User: The target is a B12-binding domain-containing protein from Actinomycetes.

Target sequence: MTPEEILRGLYDETLVGNGPRVLELTHEALGQGMEPQTLLFDALIPSLEEVGARFERGDFFVPEMLVAGRAMAGAMEVLRPLLADTGVETVGTFLMGTVKGDVHDIGKNLVNIML

Starting binder: SEIRRKSYKELKEFARELFKENGLLDDFNEIIKALKENPDDYEAKEEKIMEAAEKVEDSETAFLIIIIFVFLIRIALR

Predicted complex (target, then binder):
């Protein structure tokens, strides 16, 4: 798969809450050398933003939000140690807290990005 | 709008049960109280979410709790 196809797949499969497929695509992306921050900022976070928008419009409900959130959470477990190892200062506030893959630091940055 | 109010109520009830199942009902109530009393205090909301998430041993569950509550807060501020 091309990087563009992988990112599109991550976006679409997270949006529908297909956790197993999200994990397959995450591993595929990393296996071909894609940066973990690219997966996060170009696919996963945009997908959750669309989930939120659909929920606010009444097109999504709690079950849809839950399965998408679970898919994202699963992907974050794979990406967490890799994000901690990168000095991804070009991603603004998020990077300052990801030195050791600490759930607290990465979670805090996710709150800052999405709030 | 009426759709947004219904969505908030549904998400709040789900979040309450999710927190309760993880032993975090008191944390949930504190976050709701903070939203009502200090709606513009981003730092207070962040602190309360992270305090709750830190009590959860399973990191995947912790991320889910964070994500769900971020959505709840975003809707509450509209």
């Amino acid at each position: 798969m091309t990087p563009e196809e992988i990112l599109r797949g991550l976006y679409d499969e997270t949006l529908v809450g297909n956790g197993p497929r999200v994990l397959e695509l995450t591993h595929e992306a990393l296996g071909q050398g894609m940066e973990p921050q690219t997966l996060l900022f170009d696919a996963l976070i945009p997908s959750l933003e669309e989930v939120g928008a659909r929920f606010e419009r009444g097109d999504f409900f709690v079950p849809e939000m839950l399965v998408a959130g679970r898919a994202m959470a699963g992907a974050m477990e794979v990406l967490r140690p890799l994000l901690a190892d990168t000095g991804v200062e070009t991603v603004g506030t998020f990077l300052m807290g990801t030195v050791k893959g600490d759930v607290h630091d990465i979670g805090k940055n996710l709150v800052n990005i999405m709030l | 709008s009426e759709i947004r109010r219904k969505s908030y109520k549904e998400l709040k009830e789900f979040a309450r049960e999710l927190f309760k199942e993880n032993g975090l009902l008191d944390d949930f109530n504190e976050i709701i109280k903070a939203l009502k009393e200090n709606p513009d205090d981003y730092e207070a909301k962040e602190e309360k979410i992270m305090e709750a998430a830190e009590k959860v041993e399973d990191s995947e569950t912790a991320f889910l709790i964070i994500i769900i509550f971020v959505f709840l807060i975003r809707i509450a501020l509209r």

Reply: All structures and binding outcomes here are predictions, with no experiment behind them.

User: What do E10P and F71V do to the binder?

Reply: Predicted binding is sharply reduced, and no reliable pose emerges. In helix 4, binder F71 rests against target L48, G52, M65 and M114. Valine probably underfills that site, while proline may disrupt helix 1. The starting design remains the parent.

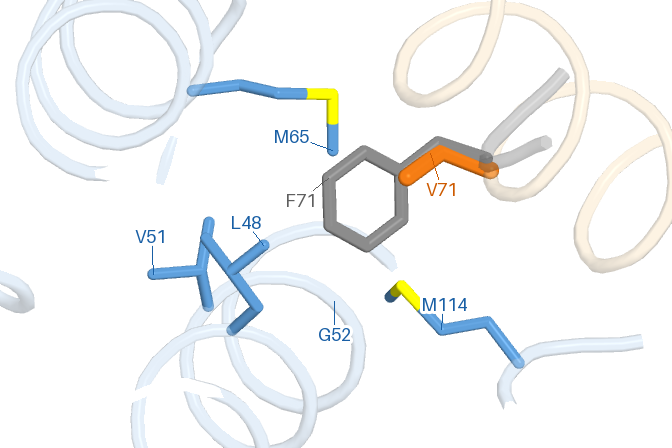
F71V laid onto the parent's pose near target L48, M65 and M114, with the old side chain gray, the new orange and target residues blue. Here and below, any dashes link polar atoms that lie close in one sampled model; the text counts only contacts that most of the models share.

User: What about L64V and R74K?

Reply: The modelled interaction gets weaker, so neither is kept. Binder K74 retains arginine's hydrogen bond to the target M114 backbone but loses the salt bridge to target E49. Binder L64 lies against target L66, G69 and R70, a surface valine only grazes. Shorter reach could explain both losses.

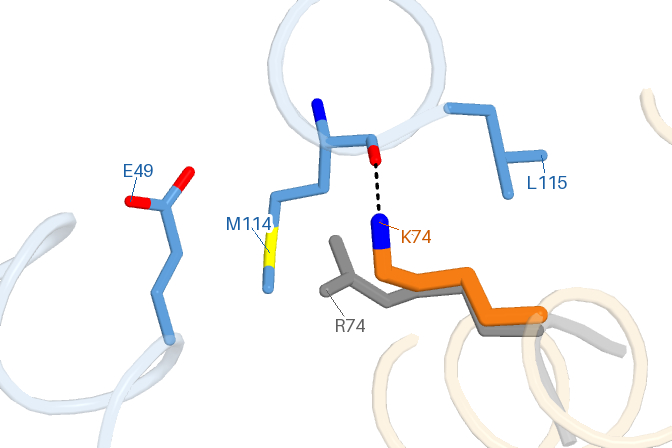
R74K beside target E49, M114 and L115.

User: And S7K with Y42L?

Reply: Predicted binding is improved, making this the parent. Like serine, binder K7 touches target F55, but it also reaches E56 and hydrogen-bonds to the F60 backbone. That plausibly outweighs the loss of binder Y42's hydrogen bond to target N112.

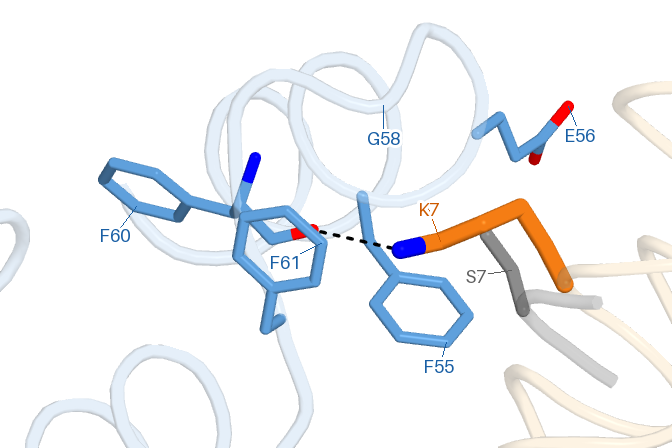
S7K beside target F55, E56 and F60.

User: How do L11R, E54N, V70W and F71Y fare?

Reply: This design is far less likely to bind, by the model, and is dropped without a dependable pose. In the parent, binder L11, V70 and F71 cover hydrophobic target residues, including F55, V111 and M114, while binder E54 touches target H104. Added charge, bulk or a hydroxyl may suit that hydrophobic surface poorly.

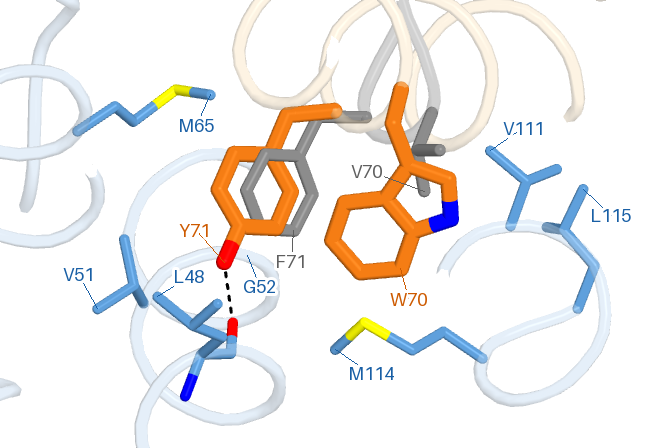
F71Y and V70W among target L48, M65, V111 and M114.

User: What happens with E46R and I67V?

Reply: The modelled interaction gets stronger, and both carry forward. Binder R46, in helix 3, still touches target V111 but leaves K108, and binder V67 keeps isoleucine's contact with target L48. These contacts don't explain the gain.

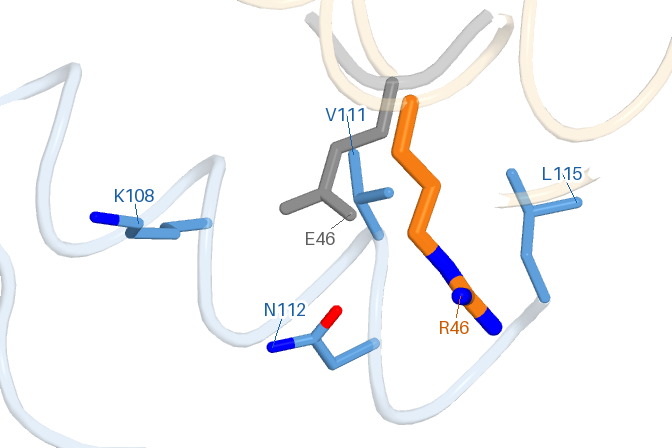
E46R near target K108, V111 and L115.

User: And A62V with V67S?

Reply: They are predicted to impair binding severely, so the parent stays. No trustworthy pose results. Serine may be too polar for target L48, which binder V67 touches, or valine may crowd the spot where binder A62 brushes target V103.

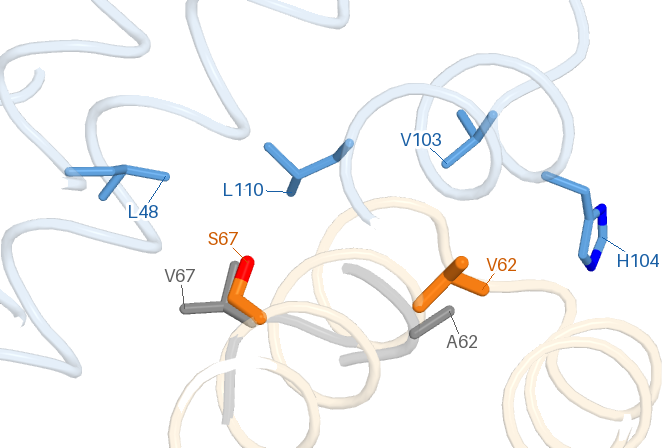
A62V and V67S near target L48, V103 and L110.

User: What about K7F and L11W?

Reply: Predicted binding is greatly reduced, and the design, which cannot be placed reliably, is discarded. Both parent residues meet target F55 from helix 1. Large rings may not fit there, and phenylalanine's side chain cannot hydrogen-bond to the target F60 backbone.

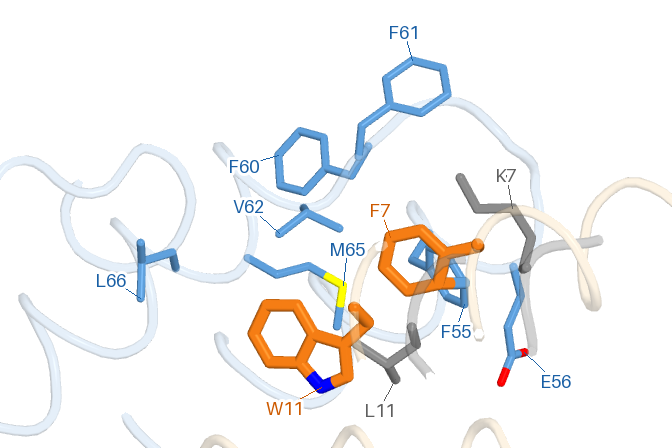
K7F and L11W near target F55, F60 and M65.

User: How about L11M and F71M?

Reply: The modelled interaction gets much weaker, so both are dropped. Binder M11 adds target M65 to its F55 contact, and binder M71 keeps phenylalanine's partners, so local contacts don't explain it. Elsewhere, binder R74 loses its salt bridge to target E49. Flexible methionines may support the interface less firmly.

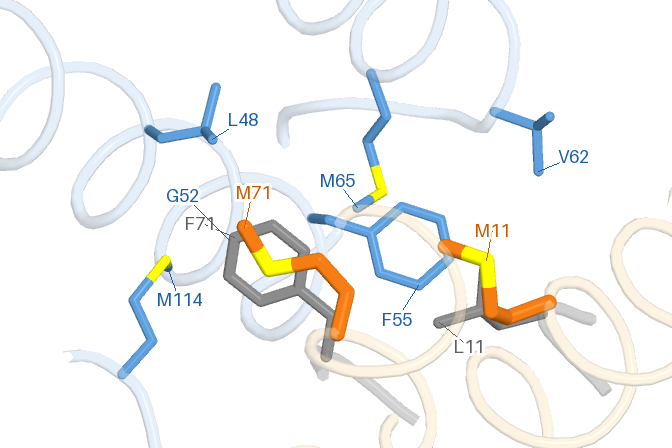
F71M and L11M among target L48, F55, M65 and M114.

User: What comes of E54K, S59E, E60Q and I68K?

Reply: By the model, binding is much less likely, and the parent stands. The pose is uncertain, but the old contacts suggest misplaced charges: binder S59 hydrogen-bonds to target E77, which would repel glutamate, and binder I68 touches hydrophobic target M65, a poor partner for lysine.

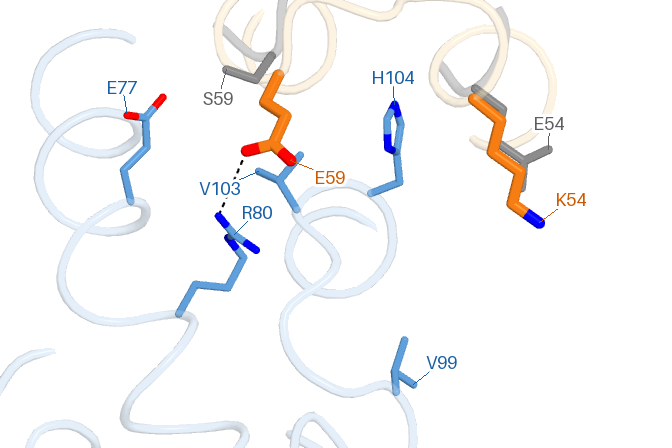
S59E and E54K near target E77, R80 and H104.

User: And A53S with I66A?

Reply: The pair is predicted to improve binding and joins the parent. Binder S53 makes a backbone hydrogen bond to target H104, which alanine only skims. Binder A66 still faces target G107, and its smaller size may let helix 4 settle closer. Binder R46 also gains a hydrogen bond to the target L115 backbone. Neither edit can take sole credit.

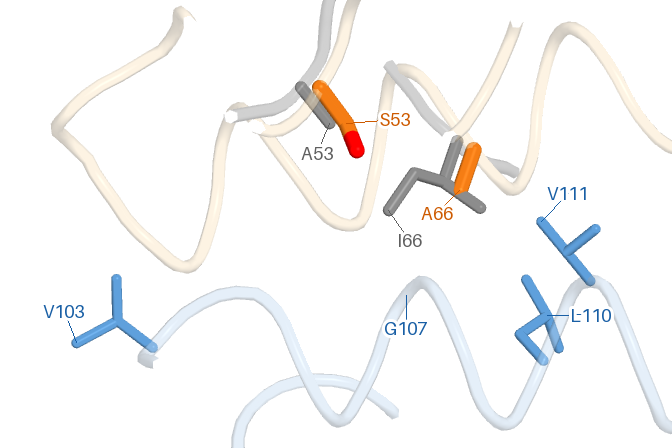
I66A and A53S near target V103, G107 and V111.

User: What do R4K and F63W do?

Reply: Predicted binding is sharply reduced, and neither is retained. Binder position 4 hardly engages the target either way. Binder W63 keeps most of phenylalanine's contacts, including target M72, M76 and I106, and hydrogen-bonds to the G69 backbone. However, nearby binder S59 loses its bond to the target V103 backbone, so the larger ring may displace its neighbours.

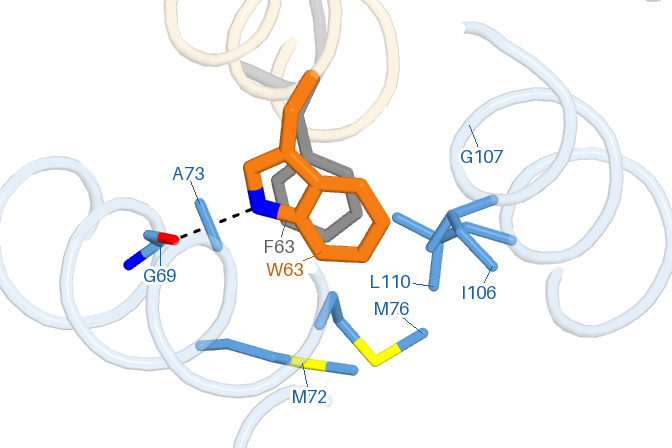
F63W among target G69, M72, M76 and I106.

User: What about E10R and F63M?

Reply: The modelled interaction gets far weaker, leaving the parent in place. Binder M63 loses target G69, M76 and G107, suggesting that methionine fills this pocket incompletely. Binder R10 also gives up glutamate's contacts with target F55 and V62.

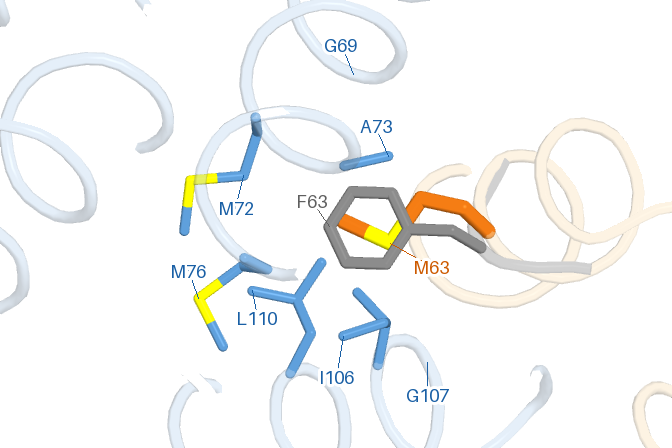
F63M among target M72, M76, I106 and L110.

User: And E54A with R74Y?

Reply: This design is much less likely to bind, by the model, and is set aside with no credible pose. The edits remove the charges that pair binder E54 with target K108 and binder R74 with target E49, a likely cause.

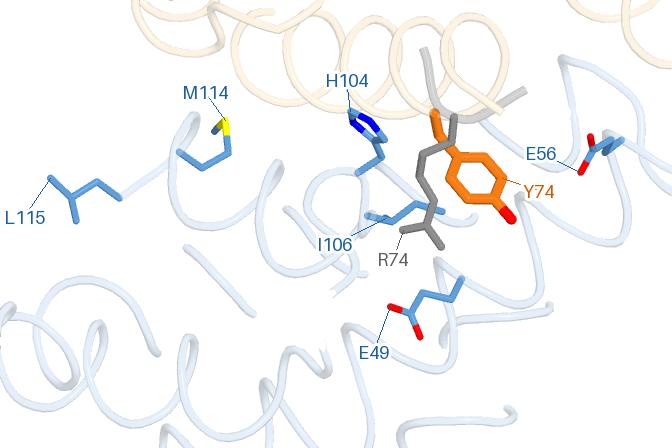
R74Y near target E49, M114 and L115.

User: How do L42W, E60D, F63L and L64I fare?

Reply: They are predicted to impair binding greatly, and none is kept. Binder W42 leans more on target L115, binder D60 preserves the salt bridge to target R70, and binder I64 shifts to target L66. Binder L63 touches only target R70 and I106, so the largely vacated pocket is a plausible culprit.

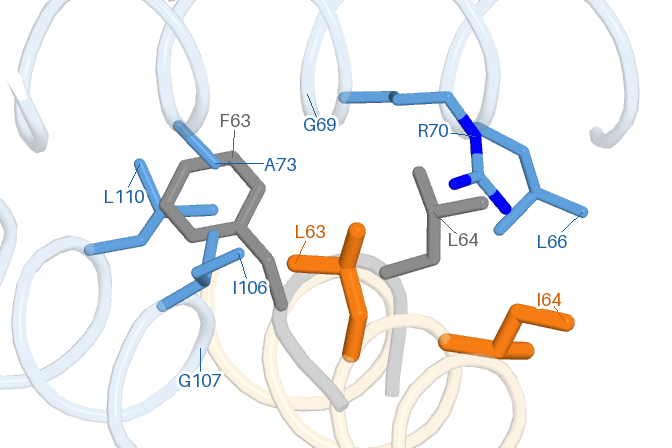
F63L and L64I near target L66, R70 and I106.

User: What happens with K45L, M50V, F69M and I73V?

Reply: Predicted binding is improved, and this becomes the parent. Binder V50 keeps target K108 and V111, binder V73 keeps target L115, and binder positions 45 and 69 have no lasting target contact before or after. The contacts leave the improvement unexplained.

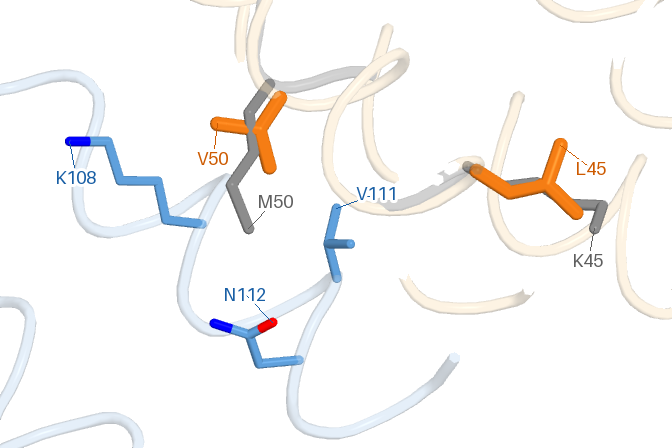
M50V and K45L with target K108, V111 and N112.

User: And K7A with I68P?

Reply: The modelled interaction gets weaker, so the parent holds. Binder A7 touches target F55 but loses E56, G58 and the F60 backbone bond. Binder I68 lies against target M65 and L66, whereas proline scarcely reaches M65 and may distort helix 4.

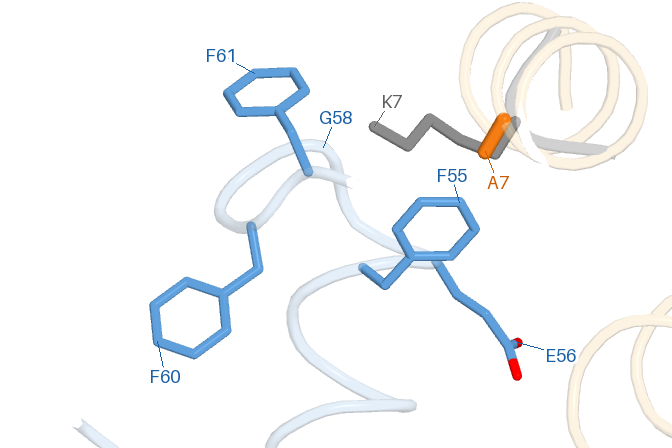
K7A beside target F55, E56, G58 and F60.

User: What about R46L and A62F?

Reply: Predicted binding is greatly reduced, and both are rejected. The binder shifts: its L46 meets target N109 instead of V111 and L115, and its F62 meets target I113 and M114, whereas alanine grazes H104. Losing arginine's bond to the target L115 backbone, or accommodating the ring, could drive the move.

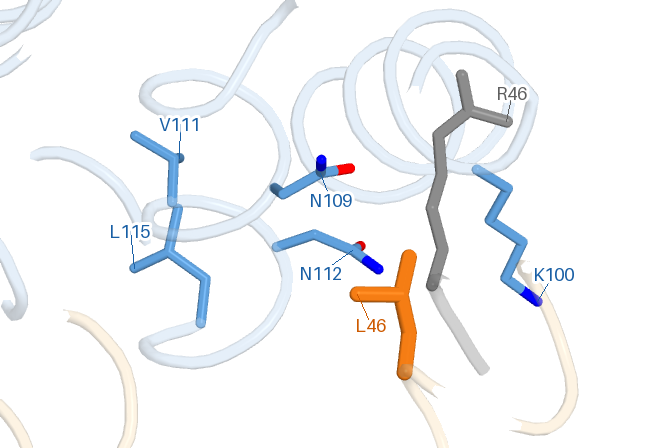
R46L with target N109, V111 and L115.

User: And I3V with E10D?

Reply: Predicted binding is essentially unchanged, and the parent is retained. Binder position 3 stays at the fringe of target E56 and R57. The shorter binder D10 loses target F55 and V62, suggesting that glutamate's contacts there matter little.

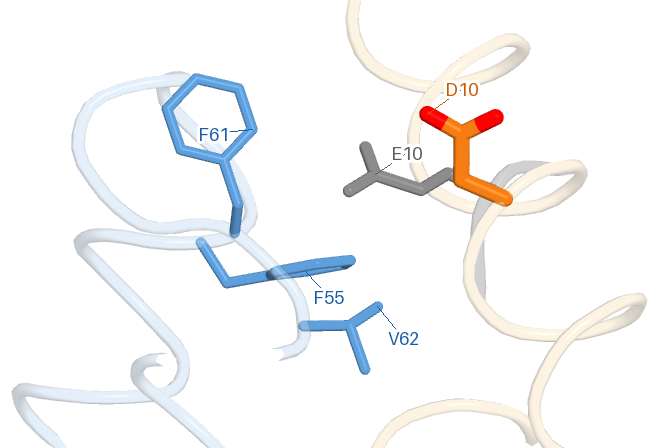
E10D near target F55, F61 and V62.

User: Which design is best overall?

Reply: The one carrying S7K, Y42L, K45L, E46R, M50V, A53S, I66A, I67V, F69M and I73V. By the model, it is far more likely to bind than the start, and its interface is confidently predicted.

Final binder: SEIRRKKYKELKEFARELFKENGLLDDFNEIIKALKENPDDLEALREKIVEASEKVEDSETAFLIAVIMVFLVRIALR

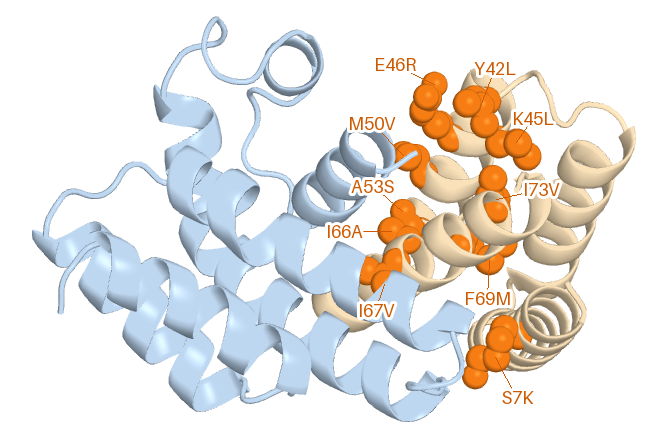
The final complex, with the target pale blue, the binder pale orange and side chains that differ from the start as orange spheres.

User: What does this target want from a binder?

Reply: The predictions favor a hydrophobic face on helix 4, though grouped edits make each position's preference an inference. Binder F63 fills the pocket around target M72, M76 and I106, and binder F71 covers target L48, M65 and M114. Around them, aliphatic side chains suit binder positions 64, 67, 68 and 70, with alanine at 66 and, on helix 1, leucine at 11.

Around that core, the predictions favor long charged side chains: binder K7 and R46 for the backbones of target F60 and L115, binder R74 for target E49, and binder E54 for target K108.

They disfavor replacing either phenylalanine, even with another aromatic, putting polar or charged residues on the hydrophobic face, adding bulk at binder positions 11, 62 or 70, and placing proline within the helices.